The target is an aminopeptidase N-like N-terminal domain-containing protein from Flavobacteriales.

Target sequence: MDTHSNARPNEARITHLDLDITVDMAAERITGVANYDLEATADRIVFDTDGLSIERVSLADGTEVEFELGDSTFLGRALTVHIPKGTKRLSIAYHTGERSSALQWLSPQQTADRVHPFLFTQGQAILTRTWIPVQDSPGIRFTYNASVRVPKELMAVMSAANPTERTADGAYTFRMEHPIPAYLIALAVG

Starting minibinder sequence: HDDDKDDDDDDDDEEDEEDKEILKYYIQVLKIILRYLDPKNKKDKKEPKKFLKQLKELEKEDS

Folding the sequences together gives this model.
Amino acid sequence: MDTHSNARPNEARITHLDLDITVDMAAERITGVANYDLEATADRIVFDTDGLSIERVSLADGTEVEFELGDSTFLGRALTVHIPKGTKRLSIAYHTGERSSALQWLSPQQTADRVHPFLFTQGQAILTRTWIPVQDSPGIRFTYNASVRVPKELMAVMSAANPTERTADGAYTFRMEHPIPAYLIALAVG
Amino acid sequence: HDDDKDDDDDDDDEEDEEDKEILKYYIQVLKIILRYLDPKNKKDKKEPKKFLKQLKELEKEDS
Repeated sequence: MDTHSNARPNEARITHLDLDITVDMAAERITGVANYDLEATADRIVFDTDGLSIERVSLADGTEVEFELGDSTFLGRALTVHIPKGTKRLSIAYHTGERSSALQWLSPQQTADRVHPFLFTQGQAILTRTWIPVQDSPGIRFTYNASVRVPKELMAVMSAANPTERTADGAYTFRMEHPIPAYLIALAVG
Repeated sequence: HDDDKDDDDDDDDEEDEEDKEILKYYIQVLKIILRYLDPKNKKDKKEPKKFLKQLKELEKEDS
């Protein structure tokens, strides 16, 4: 039982994340979609958020579903999504707010090359919810893939397989085939 | 150095190998972050120390 997460894994739990995001270094904002495989025996799933703007939640066929954000507490705000029982896939469109405790945005003057801005994340212990709507509990483990778009002169790396060479268009993909808790998702852009 | 002959631990090797790979990827990102933080930037010495502490703790788990 995790008192530091709003998640209710006995009702519904995530098993896989396909994260599809764009990193806007100038605006210091991440915008995108968290696509989840899940196992649900109830008619709702609860995620952790903290400072996120939730734009839309939809089923695999594109049907929008109702959701609400709970009261703000030290855990952030619970995102409750109303789903048909047995739902297996869900998409959460969102963007980060002005302050995300996990996101450390560095100006060029703060970096080793002093030319390019840099972004890195610190998800431990419960800060991943500040940049991804997620079940942010050590007891909930899931695999992830990511598709990350950054400015073409920059590169992205994550805590996953195949950080590779710089791409021409700033698009990078990542795979983590082992189930992990959310706080081990890490991103750096620079 | 300990030269004792090790027994095979077949049943546990897959979990240890997954944990080691997960840890390896996470440590790899931390090391990249440390490279991008300017070691000569005297305004923010706390961030490199914070990441070095995390790296030290994670390497302890990779035993």

All structures and binding effects here are computed, not measured, and may be mistaken.

## Design 1

Y36H/D38G, made in the starting binder, is expected to improve binding. At the end of the first helix, H36 keeps the tyrosine's backbone hydrogen bond to target A112 and its contact with F118. In the following loop, D38 lay against target T111 and A112 and formed a salt bridge with R114, whereas G38 makes a backbone hydrogen bond to Q110. Glycine's flexibility may allow this pairing, though neither substitution is tested alone. This design becomes the template, the best so far and the basis for further changes.

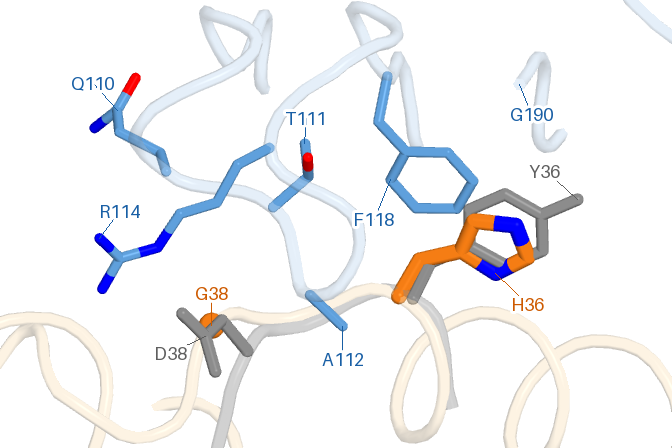
Y36H/D38G near target Q110, A112, R114 and F118, with old side chains in gray, new ones in orange and target residues in blue. Each close-up shows one of several predicted models, with close polar atoms joined by dashes; only those that persist from model to model count as bonds in the text.

## Design 2

As a result of E21K/I22E, predicted affinity decreases sharply. In the template's first helix, E21 hydrogen-bonds to target H178, and I22 rests against M176, H178 and I180. The variant cannot be placed reliably on the target. Losing a hydrogen-bond acceptor and putting a charge on a largely nonpolar patch could both contribute. The template is unchanged.

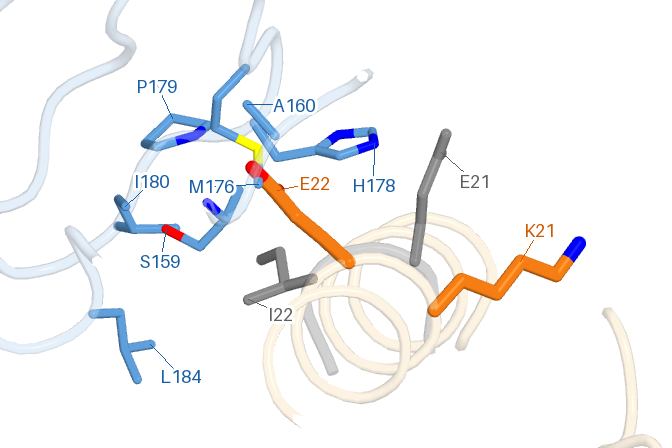
E21K/I22E laid onto the template's pose, near target M176, H178 and I180.

## Design 3

Y25F/I33L/L37V is predicted to yield a much looser binder. In the template, Y25 covers target S159, A160, A161 and M176, I33 meets F118 and F120, and loop residue L37 also touches F120. No dependable binding mode emerges, so the substitutions are dropped. Each is conservative, which hints that shape matters as well as hydrophobicity, but their effects cannot be separated.

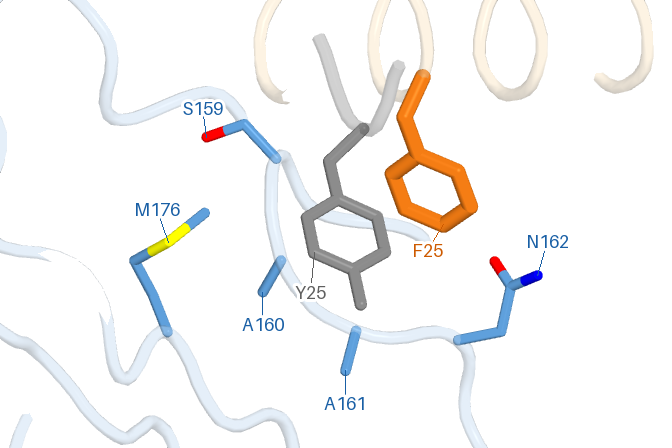
Y25F near target S159, A160, A161 and M176.

## Design 4

Y26F/I33H/H36W is expected to weaken binding greatly. Binder Y26 normally sits against target L184 and A186, while I33 and H36 share target F118. The variant's placement is too uncertain to assign contacts. A polar histidine may suit the phenylalanines around position 33 poorly, and tryptophan may crowd position 36. The template stays.

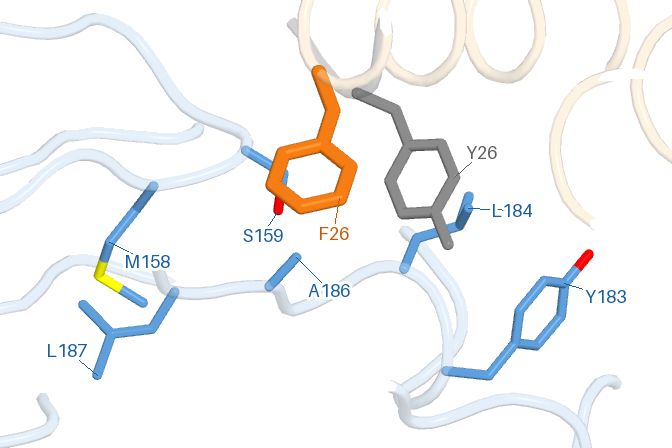
Y26F near target Y183, L184 and A186.

## Design 5

With Y25K/E47K, predicted affinity decreases. K25 still reaches target S159 and A160 but loses the tyrosine's contacts with A161 and M176. Position 47, in the binder's second helix, has no stable contact before or after. The thinner coverage at 25 is the likelier cause, since a flexible lysine offers less surface than a ring. Neither substitution is kept.

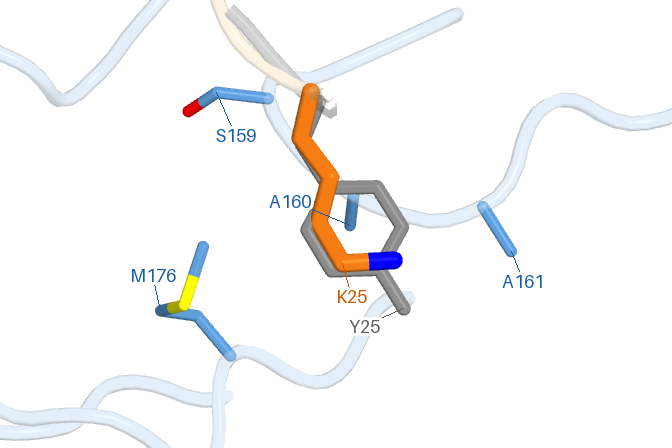
Y25K near target S159, A160, A161 and M176.

## Design 6

E21S/I22M yields a far looser binder in the prediction, and its position on the target is unresolved. Serine is probably too short to reproduce the hydrogen bond from binder E21 to target H178. Methionine remains nonpolar but lacks the branched shape that I22 presents to target M176 and I180. Either could matter, and the template is retained.

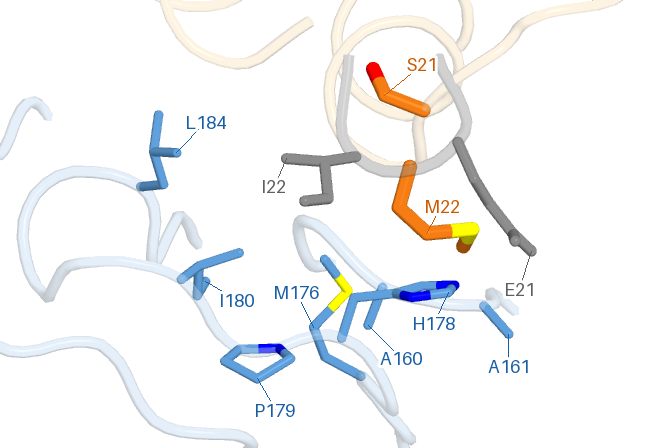
E21S/I22M near target M176, H178 and I180.

## Design 7

E21L/I22V/F51I is expected to leave binding about as it is. L21 gives up the hydrogen bond to target H178, while V22 preserves the isoleucine's contacts with M176, H178 and I180. In the second helix, I51 keeps target F120 but not Q122, and binder L37 also loses F120.

The E21 hydrogen bond therefore looks dispensable, at least in this combination. That suggests position 22 mattered more in designs 2 and 6, with branched nonpolar side chains fitting best. The template does not change.

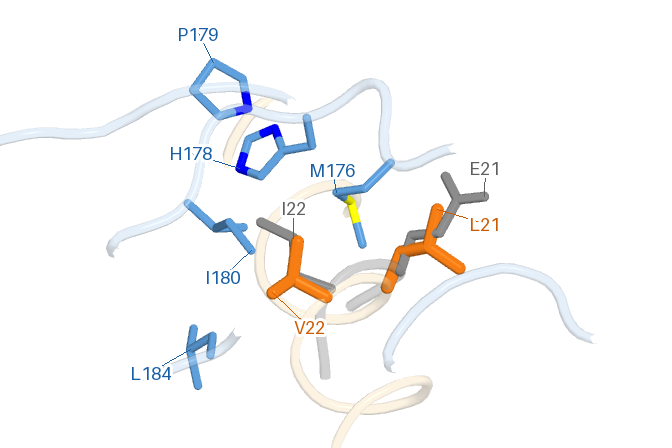
E21L/I22V near target M176, H178 and I180.

## Design 8

As a result of E18W/V29E/I33V, predicted affinity falls steeply. In the template's first helix, E18 touches target H178, V29 nestles against M158, S159 and A186, and I33 contacts F118 and F120. The variant has no trustworthy bound structure and is set aside. Burying a carboxylate at 29 is a plausible cause, although the bulk at 18 and the shorter side chain at 33 may contribute.

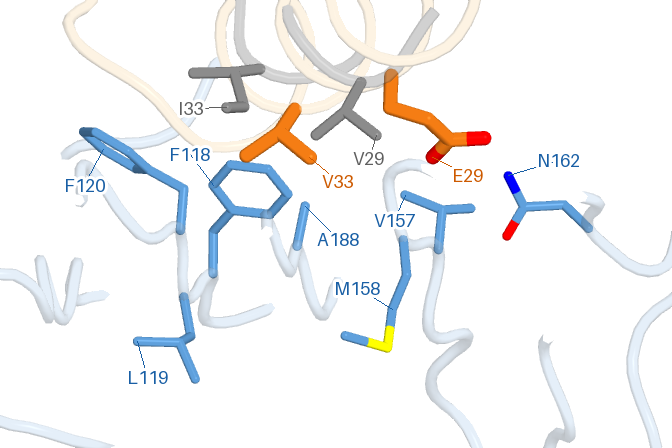
V29E/I33V laid onto the template's pose, near target F118, F120, V157 and M158.

## Design 9

R35K/K40S is predicted to yield a binder roughly equivalent to the template. Binder residue 35 only grazes target A112, as either arginine or lysine. In the loop, S40 removes a positive charge close to target R114 and forms no lasting contact. That repulsion may cost little at an exposed edge. The substitutions are not carried forward.

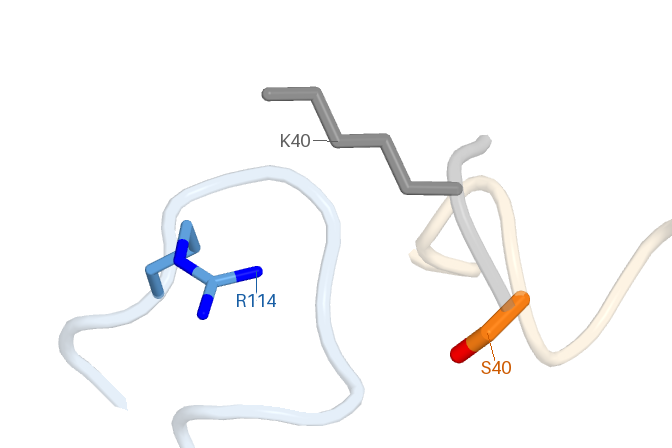
K40S near target R114.

## Design 10

N41Q/D44K/L55Y is expected to strengthen binding. Loop residue N41 only brushed target Q110, while the longer Q41 lies against both Q110 and L106. Positions 44 and 55, in the second helix, have no consistent contact before or after.

Elsewhere, binder K45 gains a hydrogen bond to target Q104 and contact with F120, and Y26 reaches S159. Binder F51 leaves target F120 and Q122, and Q54 loses a hydrogen bond to Q124. The benefit may come from both the added reach at 41 and a resettling of the second helix. This design becomes the template.

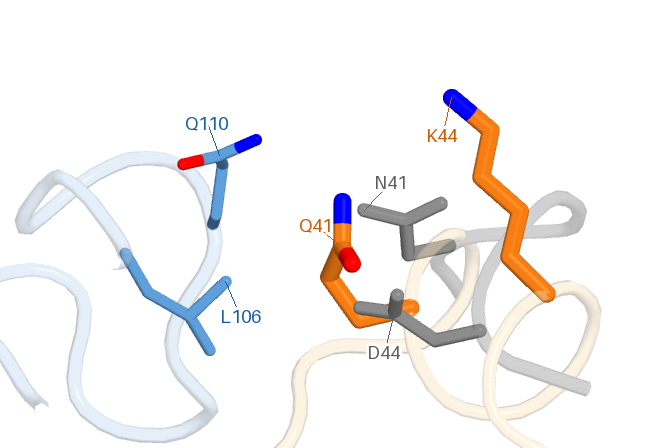
N41Q/D44K near target L106 and Q110, with the old binder laid onto the new pose.

## Design 11

With V29E/P48R/F51Y, predicted affinity drops substantially, and no reliable complex is obtained. Binder P48 and F51 only skim target Q122 and Q124 in the template, whereas V29 is seated against M158, S159 and A186. V29E is shared with design 8, which strengthens the suspicion that this site rejects a negative charge, without isolating it. The template stands.

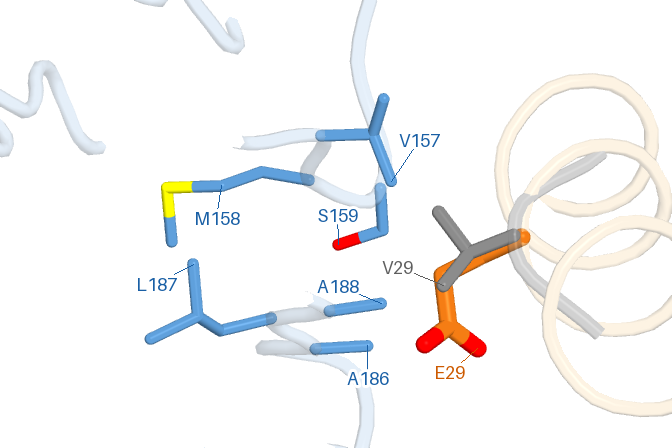
V29E near target M158, S159 and A186.

## Design 12

Y25N/Y26W/I32V is predicted to yield a looser binder. N25 keeps target S159 and A160 but loses A161 and M176. W26 holds only L184, giving up S159 and A186. V32 keeps V157 and adds F118. Binder H36 gains target G190, while K45 loses Q104 and F120. Reduced coverage in the middle of the first helix may outweigh the gains, and the design is not adopted.

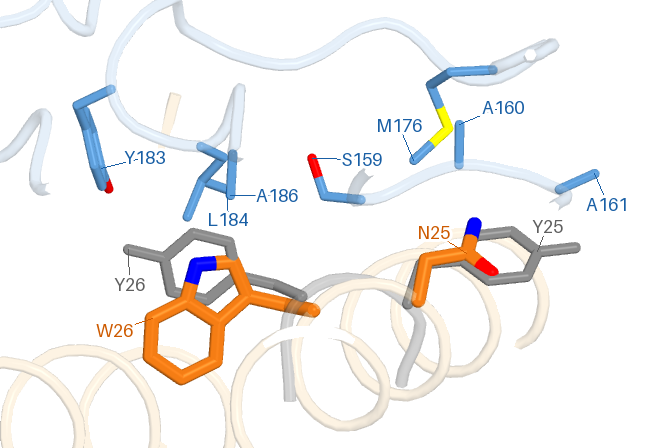
Y25N/Y26W near target S159, A160, M176, L184 and A186.

## Design 13

I32V/F51E is expected to improve binding. The local contacts do not explain this: V32 touches target V157 as isoleucine did, and residue 51 remains at the fringe of Q124. Elsewhere, binder P48 gains target F120 and Y55 hydrogen-bonds to Q124, while Y26 loses S159. Replacing a little-used phenylalanine with a charged residue may let the second helix settle differently. Both substitutions enter the template.

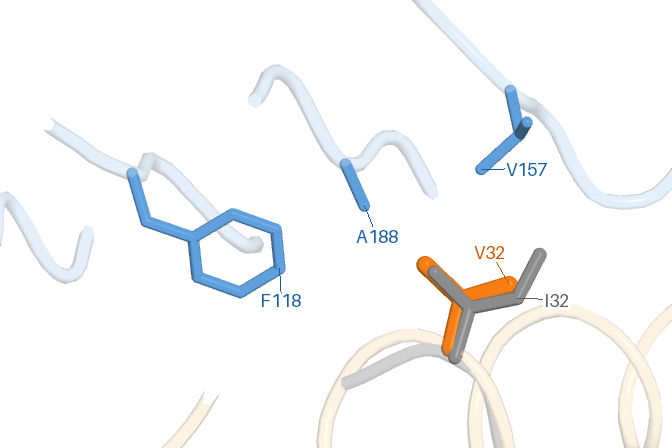
I32V near target F118, V157 and A188.

## Design 14

As a result of E18Q/Y25Q/E51G, predicted affinity decreases. Q18 still touches target H178, and Q25 keeps S159, A160 and M176 but loses A161. G51 stays marginal to Q124. Binder Y26 and H36 gain target S159 and G190, respectively, but K45 and P48 lose F120, and Y55 loses its hydrogen bond to Q124. Glycine tends to destabilize helices, so the second helix may be as responsible as position 25. The template is kept.

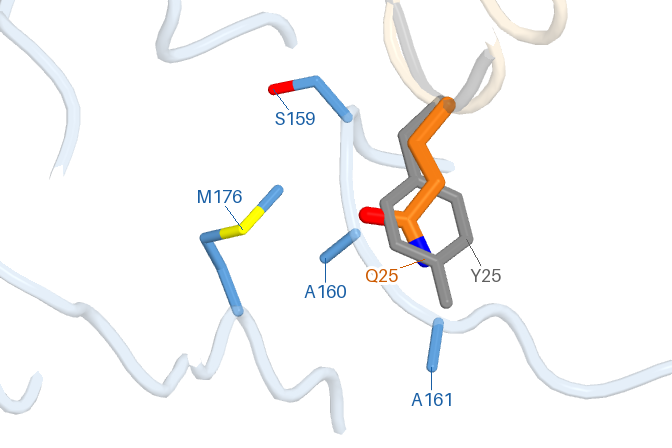
Y25Q near target S159, A160, A161 and M176.

## Design 15

Q28R/P48I/Q54K is predicted to yield a tighter binder. In the first helix, Q28 scarcely reached target N162, whereas R28 hydrogen-bonds to N162 and to the backbone of A160. Arginine's length and multiple donors suit this target loop.

I48 makes only slight contact with target F120 and Q122, and K54, like the glutamine before it, hardly meets Q124. Binder K44 gains target F120, while K45 loses F120 and Q104, and Q41 loses L106. R28 offers the clearest explanation, though removing a helical proline could also help. All three substitutions join the template.

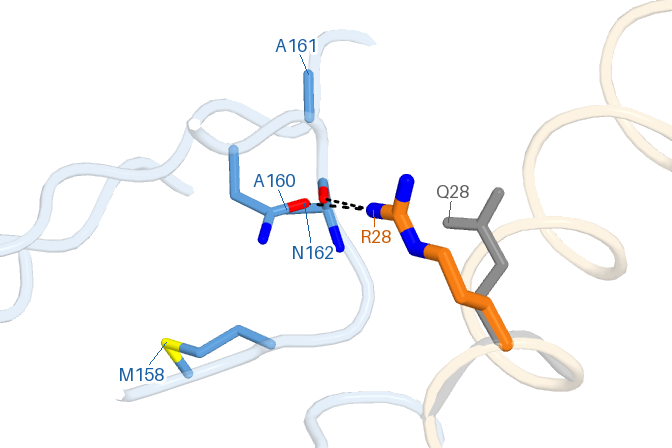
Q28R near target A160, A161 and N162.

## Design 16

Y25D/P39S is expected to leave binding essentially unchanged. D25 keeps target S159, A160 and M176 and loses A161, and loop position 39 makes no stable contact either way. An aromatic ring at 25 is thus not essential in this background. Q25 touched the same residues in a design predicted to be weaker, so these contacts alone do not explain the outcome. The template remains.

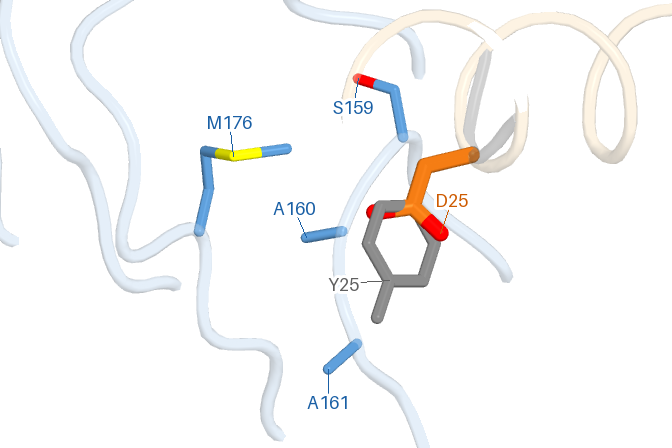
Y25D near target S159, A160, A161 and M176.

## Design 17

With E18R/K45R/E47K, predicted affinity holds about steady. R18 touches target H178 as glutamate did, suggesting that charge matters little there. In the second helix, residue 45 has no persistent contact before or after, and K47 moves closer against target Q122 with no evident net benefit. The substitutions are not kept.

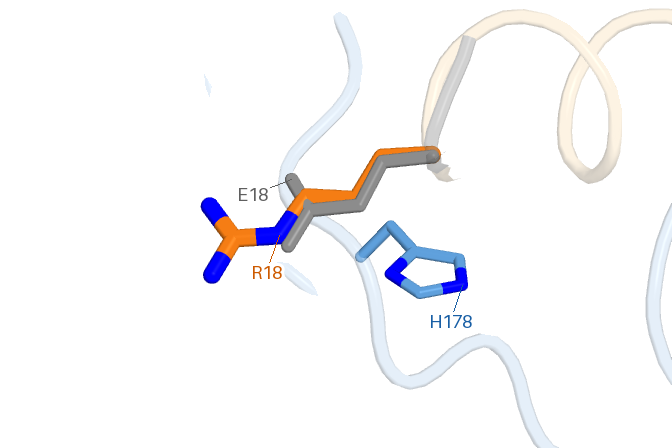
E18R near target H178.

## The final design

Design 15 is the best overall. It carries Q28R/I32V/Y36H/D38G/N41Q/D44K/P48I/F51E/Q54K/L55Y and is predicted to bind far better than the starting binder, with a confidently modelled interface.

Final sequence: HDDDKDDDDDDDDEEDEEDKEILKYYIRVLKVILRHLGPKQKKKKKEIKKELKKYKELEKEDS

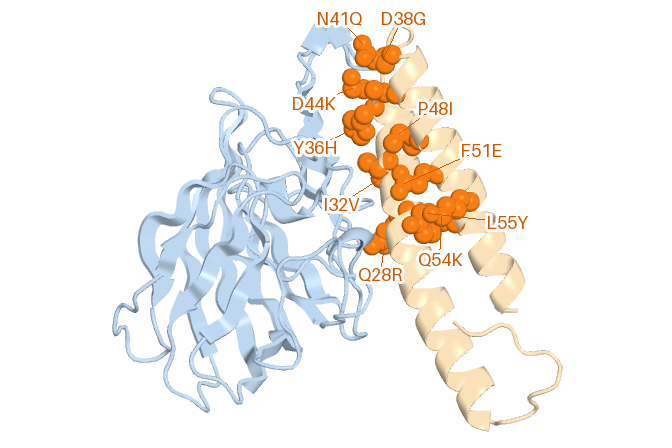
The final complex, with the target in pale blue, the binder in pale orange and side chains that differ from the start as orange spheres.

## What the target wants

The predictions favor a first helix with branched nonpolar side chains at its core: isoleucine or valine at 22 against target M176, H178 and I180, V29 against M158 and A186, and I33 against F118 and F120. Binder Y26 lies on target L184 and A186. Y25 gives the broadest coverage of target S159 to A161 and M176, although aspartate is tolerated.

Around that core, the favored designs add hydrogen bonds, from binder R28 to target A160 and N162, and from the backbones of H36 and G38 to target A112 and Q110. Binder L37 touches target F120, and Q41 touches Q110. The second helix appears more adaptable, ending with K44 against target Q104, L106 and F120, and Y55 hydrogen-bonded to Q124 and resting on L184. Binder positions 18, 21, 35, 39, 40, 45 and 47 accept at least some change.

The predictions disfavor designs with glutamate at 22 or 29, methionine at 22, replacements at 26 or 33, or lysine, asparagine, glutamine or phenylalanine at 25. All of these came with other substitutions, so they are cautions rather than isolated effects.